The starting design is a nanobody modelled against a plasmid stabilization protein from Sphingobacteriaceae. It sits across a strand of the target and the helices beside it, using its three CDR loops and part of its framework. Every structure here is computed, and each gain or loss in binding is a prediction that no experiment has checked.

Target sequence: MDYGLYFLDEVKSDIREAKDLYKTQKPGLEKRFAQEIKKSILKLQNHPKSYEIRYKNIRSVFTEVFPYAIHFFIDDKLKQVVIIAILHQSRNQNINQDR

Starting nanobody: EVQLVESGGGLVQAGGSLRLSCVASGIDFDMYFMAWYRQPPGNERDWVATIYDELTYYADSVKGRFTVSRDNAKNTLYLQMNSLEPEDTATYYCWDKQNIIWGQGTLVTVSS

This is the structural model for those sequences.
């Protein structure tokens, strides 16, 4: 675990949109979503290269409970895992190309 | 303009504790994504800890000993450093993603 974490600006909006959606469905559900995101990022940080490359150098990990994927790449020069997007799995490919 | 000013560094014996502060100032400052880095003498800058919203992450070498936190009302990021070791000797820098800026650094020296 010698990789730092870097989040692109768009990820803040990704998380806020999902949290707002789940809070509207049921108060408290947004907190469970946030906990699942934390758990998934910790898992990918332990072994980031074990996740398959989906598009160019971008890799993905899927959350277990919520239908979301965390998209990232590894910058070996800067020793960082760069989180690009956290999206509902129905929206994955188009936003990756824009980021 | 946005500025980061670190403080709280100093000389401490091994096993001791220090709390570093990083005070941010500027228009519309947001402490959503910040980090601590350190630069040991004669070495490159290494990542120490990150705070992103309510999430915190640590380098293996400091996990369990260091805690990053923030106080949004005071625009201040903290690094609580416990069980300090001589290998923790470095200049510590805070970094802010929103404005892509570094602080000036605060020196921590841990003597054995």
């Amino acid at each position: 675990m010698d990789y730092g974490l870097y989040f692109l600006d768009e990820v803040k909006s990704d998380i806020r949109e999902a949290k707002d959606l789940y809070k509207t469905q049921k108060p408290g559900l947004e907190k469970r979503f946030a906990q699942e995101i934390k758990k998934s990022i910790l898992k990918l940080q332990n072994h980031p290269k074990s996740y398959e490359i989906r598009y160019k150098n971008i890799r993905s990990v899927f959350t277990e409970v919520f239908p979301y994927a965390i998209h990232f790449f590894i910058d070996d020069k800067l020793k960082q895992v760069v989180i690009i997007a956290i999206l509902h799995q129905s929206r994955n490919q188009n936003i990756n190309q824009d980021r | 303009e946005v500025q980061l000013v670190e403080s709280g560094g100093g000389l401490v014996q091994a096993g001791g504790s220090l709390r570093l502060s990083c005070v941010a100032s500027g228009i519309d400052f947001d402490m959503y994504f910040m980090a601590w880095y350190r630069q040991p003498p004669g070495n490159e800058r290494d990542w120490v800890a990150t705070i992103y919203d309510e999430l915190t992450y640590y380098a293996d070498s400091v996990k369990g000993r260091f805690t990053v936190s923030r106080d949004n009302a005071k625009n201040t990021l903290y690094l609580q450093m416990n069980s300090l070791e001589p290998e923790d000797t470095a200049t510590y820098y805070c970094w802010d993603k929103q404005n892509i800026i570094w602080g000036q650094g605060t020196l921590v020296t841990v003597s054995s």

Numbering runs sequentially along each chain, not by an antibody scheme. In CDR1, Y32 rests on the target's K12, and F33 on its Y6 and F7. In CDR2, Y52 touches the target's F7 and hydrogen-bonds to the backbone of its K12, E54 pairs with its K19, and L55 and Y57 lie against a helix and the neighboring strand. In CDR3, W95 and K97 meet the target's Y6, and K97 forms a salt bridge with its D9. From the framework, W47 covers the target's Y3 and G4, and Y37 hydrogen-bonds to its Q80.

Each trial alters the parent sequence, meaning the best design so far, and is compared with it. Substitutions always refer to the nanobody.

## Trial 1: T50V

T50V, in CDR2, is expected to reduce affinity. Threonine only grazes the target's L5, and with valine the model finds no reliable binding pose. The two are similar in size, so the missing hydroxyl may matter, though the contacts do not show how. T50 stays.

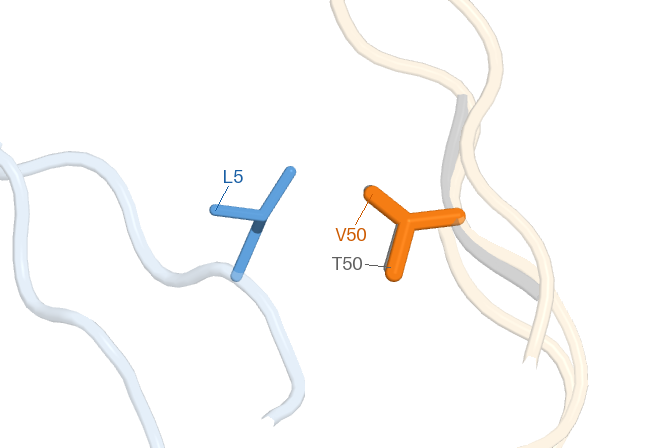
T50V laid onto the parent's pose near the target's L5, with the old side chain gray, the new one orange and target residues blue. Throughout, dashed lines are the polar contacts of just the one model drawn; the text goes by what most predictions agree on, which may be fewer bonds.

## Trial 2: L55F/K97P

With L55F/K97P, in CDR2 and CDR3, predicted affinity rises sharply. Leucine met only the target's K38, whereas phenylalanine also covers A34 and I37, a helical surface that plausibly suits a broad nonpolar ring. Proline keeps the contact with the target's Y6 but gives up the salt bridge to D9.

Elsewhere, the nanobody's W47 gains the target's D2, while its Y37 and W95 lose their contacts with Q80 and Y6. Neither substitution can take the credit alone, and both enter the parent sequence.

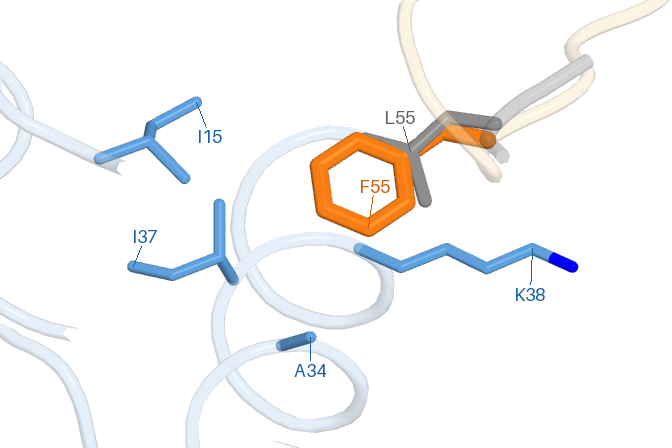
L55F beside the target's I15, A34, I37 and K38.

## Trial 3: D28T

D28T, in CDR1, is predicted to bind more tightly. Neither aspartate nor threonine makes lasting contact with the target, so the interface does not explain the gain. The substitution is carried forward.

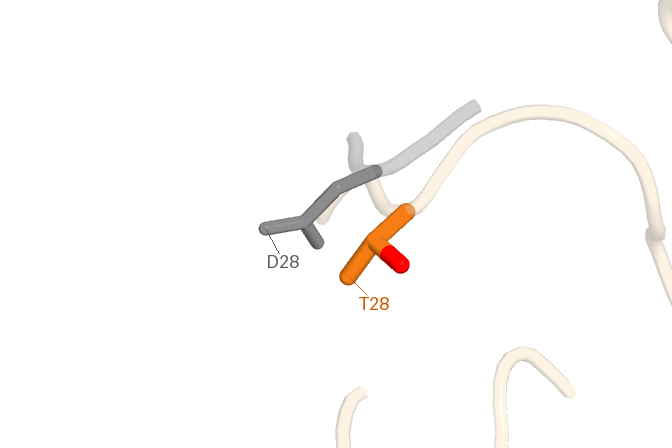
D28T, with no target residue close enough to be drawn.

## Trial 4: Y57F

Y57F, in CDR2, is expected to enhance affinity. Tyrosine lay against the target's L5, I41 and L42, and phenylalanine keeps these contacts and adds K38. This largely hydrophobic patch between strand and helix probably accepts the ring more readily without its polar hydroxyl. F57 joins the parent sequence.

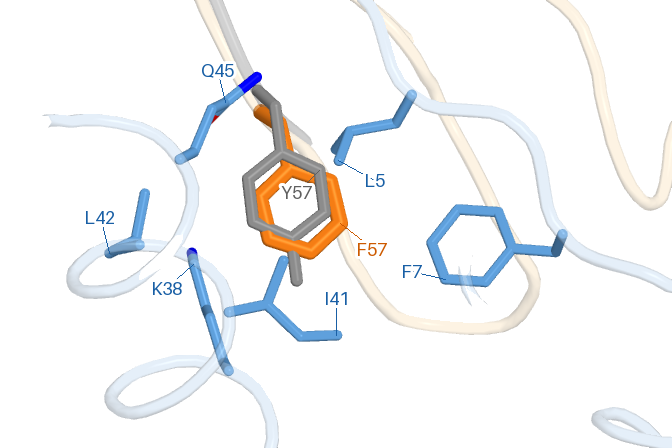
Y57F among the target's L5, F7, K38, I41, L42 and Q45.

## Trial 5: F57I

After F57I, predicted affinity falls steeply. The ring's contacts with the target's L5, K38, I41 and L42 give way to a complex that cannot be modelled with confidence. Isoleucine is hydrophobic too, but its shorter, branched shape may be unable to span the patch. F57 is retained.

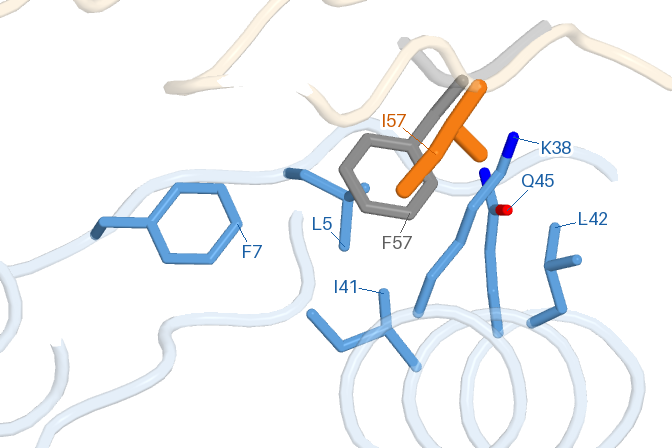
F57I with the target's L5, F7, K38, I41, L42 and Q45.

## Trial 6: Y52L

Y52L, in CDR2, is predicted to bind much more weakly. Leucine still touches the target's F7 but cannot make tyrosine's hydrogen bond to the K12 backbone. Losing that bond, the ring or both is the likely cost, and the return of the bond from the nanobody's Y37 to the target's Q80 does not offset it. The parent sequence keeps Y52.

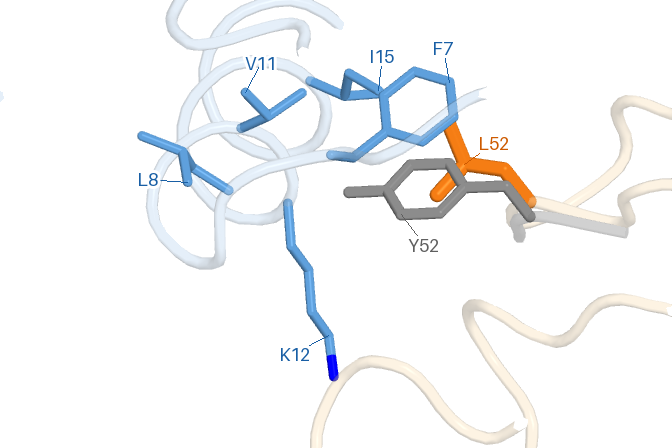
Y52L near the target's F7, L8, V11, K12 and I15.

## Trial 7: M31L

M31L, in CDR1, leaves predicted affinity about level. Neither side chain engages the target consistently, which fits a neutral exchange between similar nonpolar residues. The substitution is not adopted.

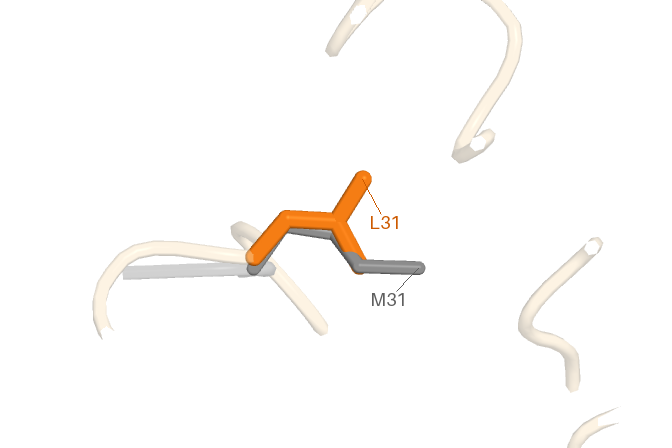
M31L, with no target residue near enough to appear.

## Trial 8: F33N/F55R

F33N/F55R, in CDR1 and CDR2, is expected to reduce affinity greatly. The parent's rings cover the target's Y6 and F7 and its A34, I37 and K38, while the variant has no dependable pose. Both substitutions put polar groups on nonpolar surfaces, and arginine brings positive charge toward the target's K38. Either could be responsible, and neither is kept.

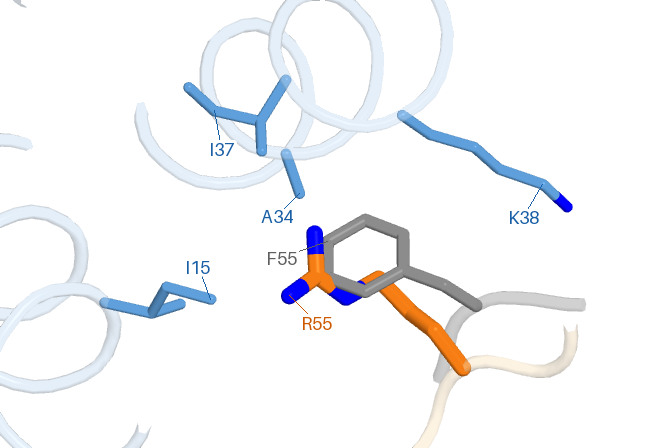
F55R beside the target's I15, A34, I37 and K38.

## Trial 9: F55M

With F55M, predicted affinity is essentially unchanged. Methionine holds the target's I37 and K38 but loses A34. The nanobody's Y52 gains the target's I15, while its W47 loses Q45 and its E54 loses the salt bridge to K19. A long nonpolar side chain seems able to stand in for the ring here, but with no gain, F55 stays.

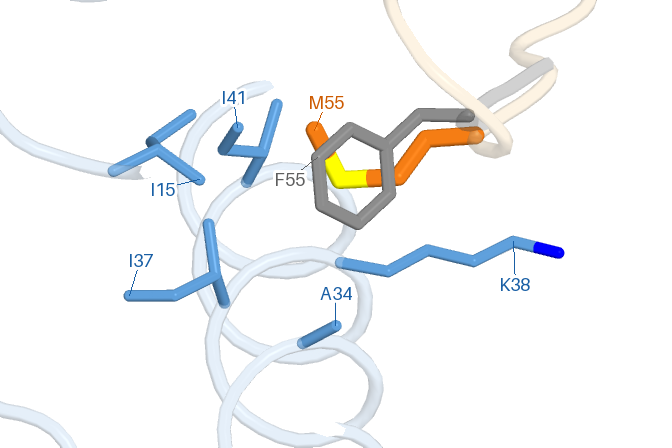
F55M near the target's I15, A34, I37, K38 and I41.

## Trial 10: Y52A

Y52A brings a large fall in predicted affinity. Like leucine, alanine touches the target's F7 but lacks the bond to the K12 backbone. The nanobody's F33 shifts from the target's Y6 toward V11 and K12, perhaps into the vacated space, and its D30 forms a salt bridge with K12. These contacts apparently cannot replace tyrosine, which remains.

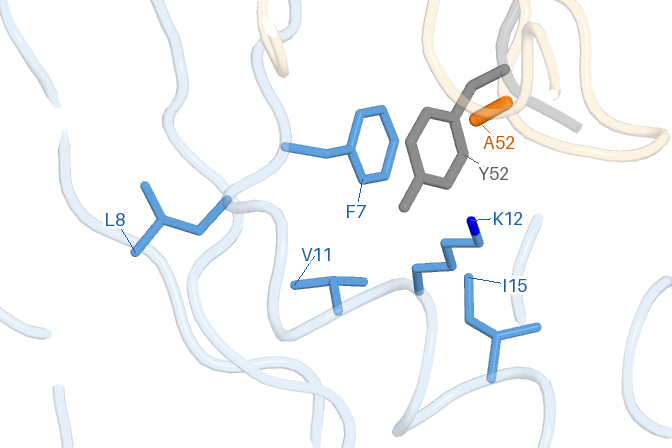
Y52A with the target's F7, L8, V11, K12 and I15.

## Trial 11: F33V

F33V is predicted to bind far more weakly. Phenylalanine rests on the target's Y6 and F7, but valine only brushes F7, suggesting that this aromatic stretch of strand needs a larger partner. The nanobody's D30, Y37 and Y52 gain contacts with the target's K12, Q80 and I15, respectively, without making up the loss. F33 stays.

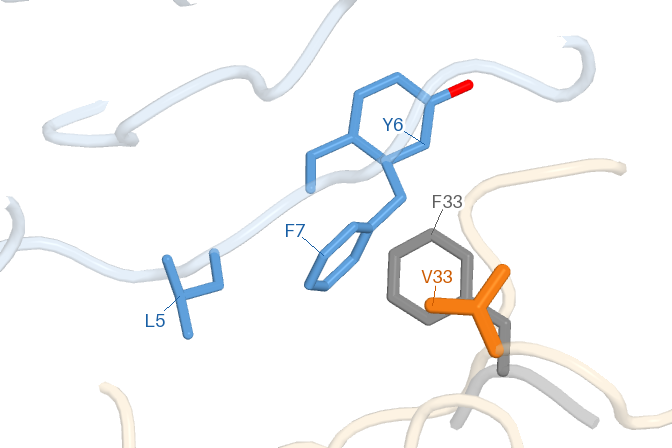
F33V against the target's L5, Y6 and F7.

## Trial 12: F57M

F57M is expected to reduce affinity substantially. Where phenylalanine bridged the target's L5, K38, I41 and L42, methionine yields no trustworthy pose. Together with the isoleucine result, this suggests that the patch needs a flat, rigid ring as well as hydrophobicity. The parent sequence is unchanged.

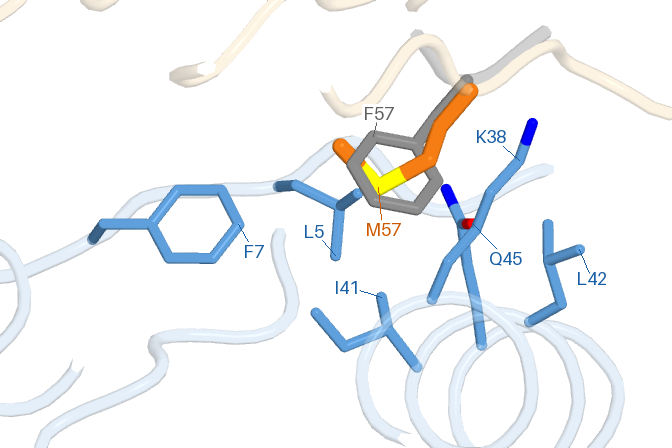
F57M among the target's L5, F7, K38, I41, L42 and Q45.

## Trial 13: Y32W

Y32W, in CDR1, makes little difference to predicted affinity. Both rings lie against the target's K12, and the larger one finds no new partner. Either seems adequate against the lysine, and Y32 is retained.

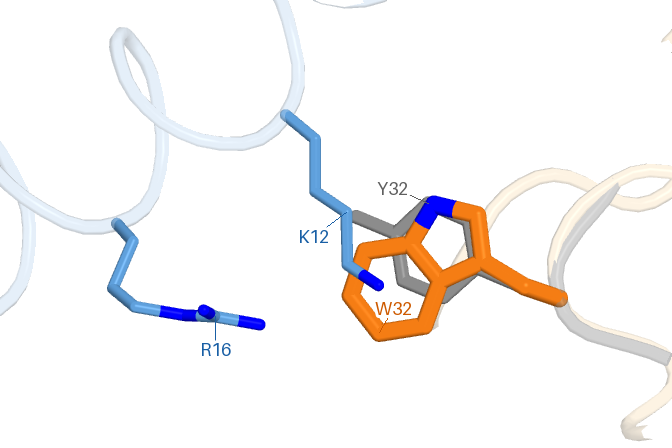
Y32W near the target's K12 and R16.

## Trial 14: D30A

D30A, also in CDR1, is predicted to bind about as tightly as the parent sequence. Aspartate has only marginal contact with the target's K12 and alanine has no steady contact, so there is probably little to lose. The nanobody's W47 also lets go of the target's Q45. D30 stays.

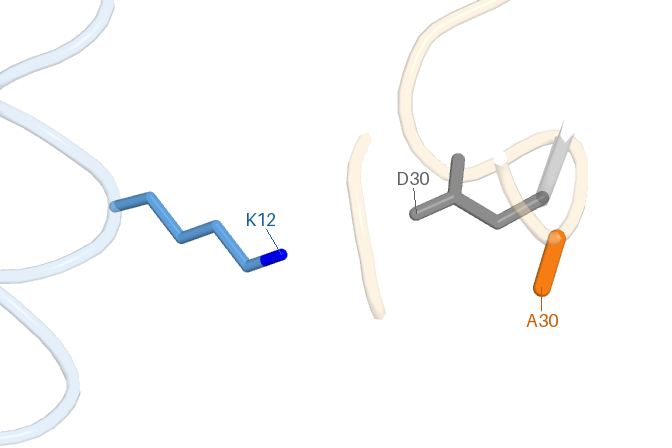
D30A beside the target's K12.

## Trial 15: Y52H/F55R

With Y52H/F55R, predicted affinity drops markedly. The parent's contacts at the target's F7 and K12 and along A34, I37 and K38 give way to an uncertain pose. Histidine may be too short for tyrosine's hydrogen bond, and arginine may be repelled by K38. Neither is tested alone, so the cause stays open and both are discarded.

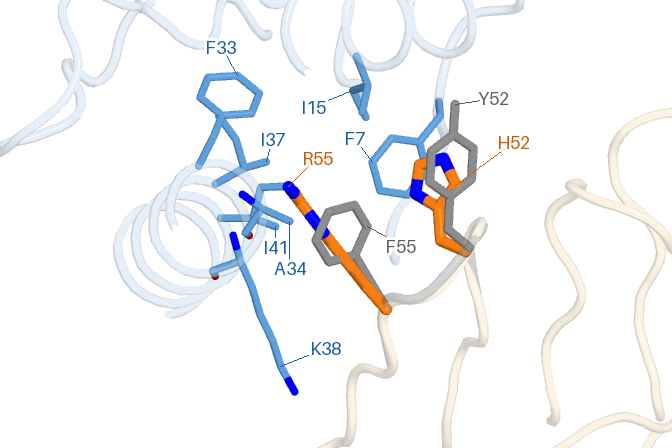
Y52H/F55R laid onto the parent's pose, with the target's F7, I15, F33, A34, I37, K38 and I41.

## Trial 16: Y52A/F57Y

Y52A/F57Y is predicted to bind much more weakly. Alanine again touches the target's F7 without the bond to K12, and the nanobody's F33 and D30 rearrange as in trial 10. Tyrosine at 57 keeps the target's L5, I41 and L42 but trades K38 for F7. Y52A alone already causes a large predicted loss, and trial 4 favors phenylalanine at 57, so both probably contribute. Neither is carried forward.

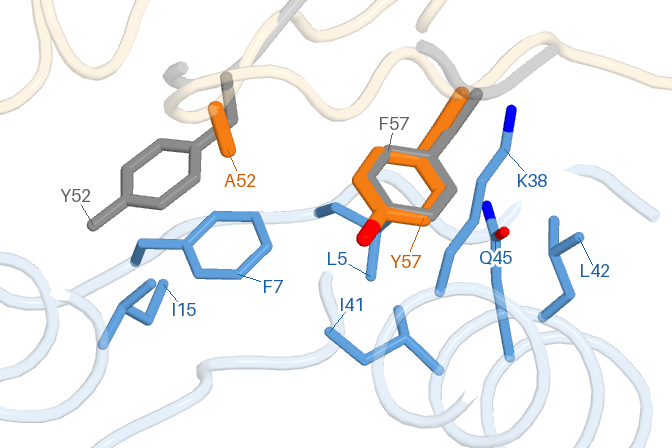
Y52A/F57Y with the target's L5, F7, I15, K38, I41, L42 and Q45.

## The resulting design

The best design is D28T/L55F/Y57F/K97P, reached in trial 4. It has a confidently modelled interface and is predicted to bind far more tightly than the starting nanobody.

Final sequence: EVQLVESGGGLVQAGGSLRLSCVASGITFDMYFMAWYRQPPGNERDWVATIYDEFTFYADSVKGRFTVSRDNAKNTLYLQMNSLEPEDTATYYCWDPQNIIWGQGTLVTVSS

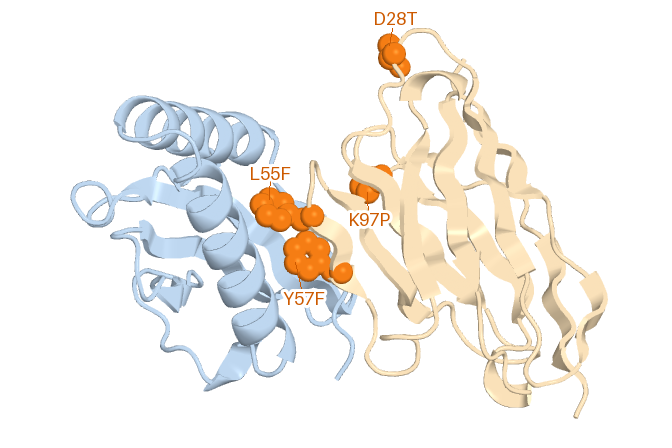
The whole final complex, with the target pale blue, the nanobody pale orange and the side chains that differ from the start as orange spheres.

## What this target wants

The predictions favor aromatic side chains at three nanobody positions: phenylalanine at 33 against the target's Y6 and F7, tyrosine at 52 reaching its K12 backbone, and phenylalanine at 57 over its L5, K38, I41 and L42. At 55, phenylalanine and methionine serve similarly on the target's helix. The nanobody's D53 and E54 pair with the target's K19 in the final model, though neither is varied.

The predictions also favor T28, for reasons the contacts leave unclear, and P97 in combination with F55. Positions 30, 31 and 32 tolerate the substitutions tried. They argue against valine at 50, against smaller or non-aromatic residues at 33, 52 and 57, and, less certainly, against arginine at 55, which appears only alongside other substitutions.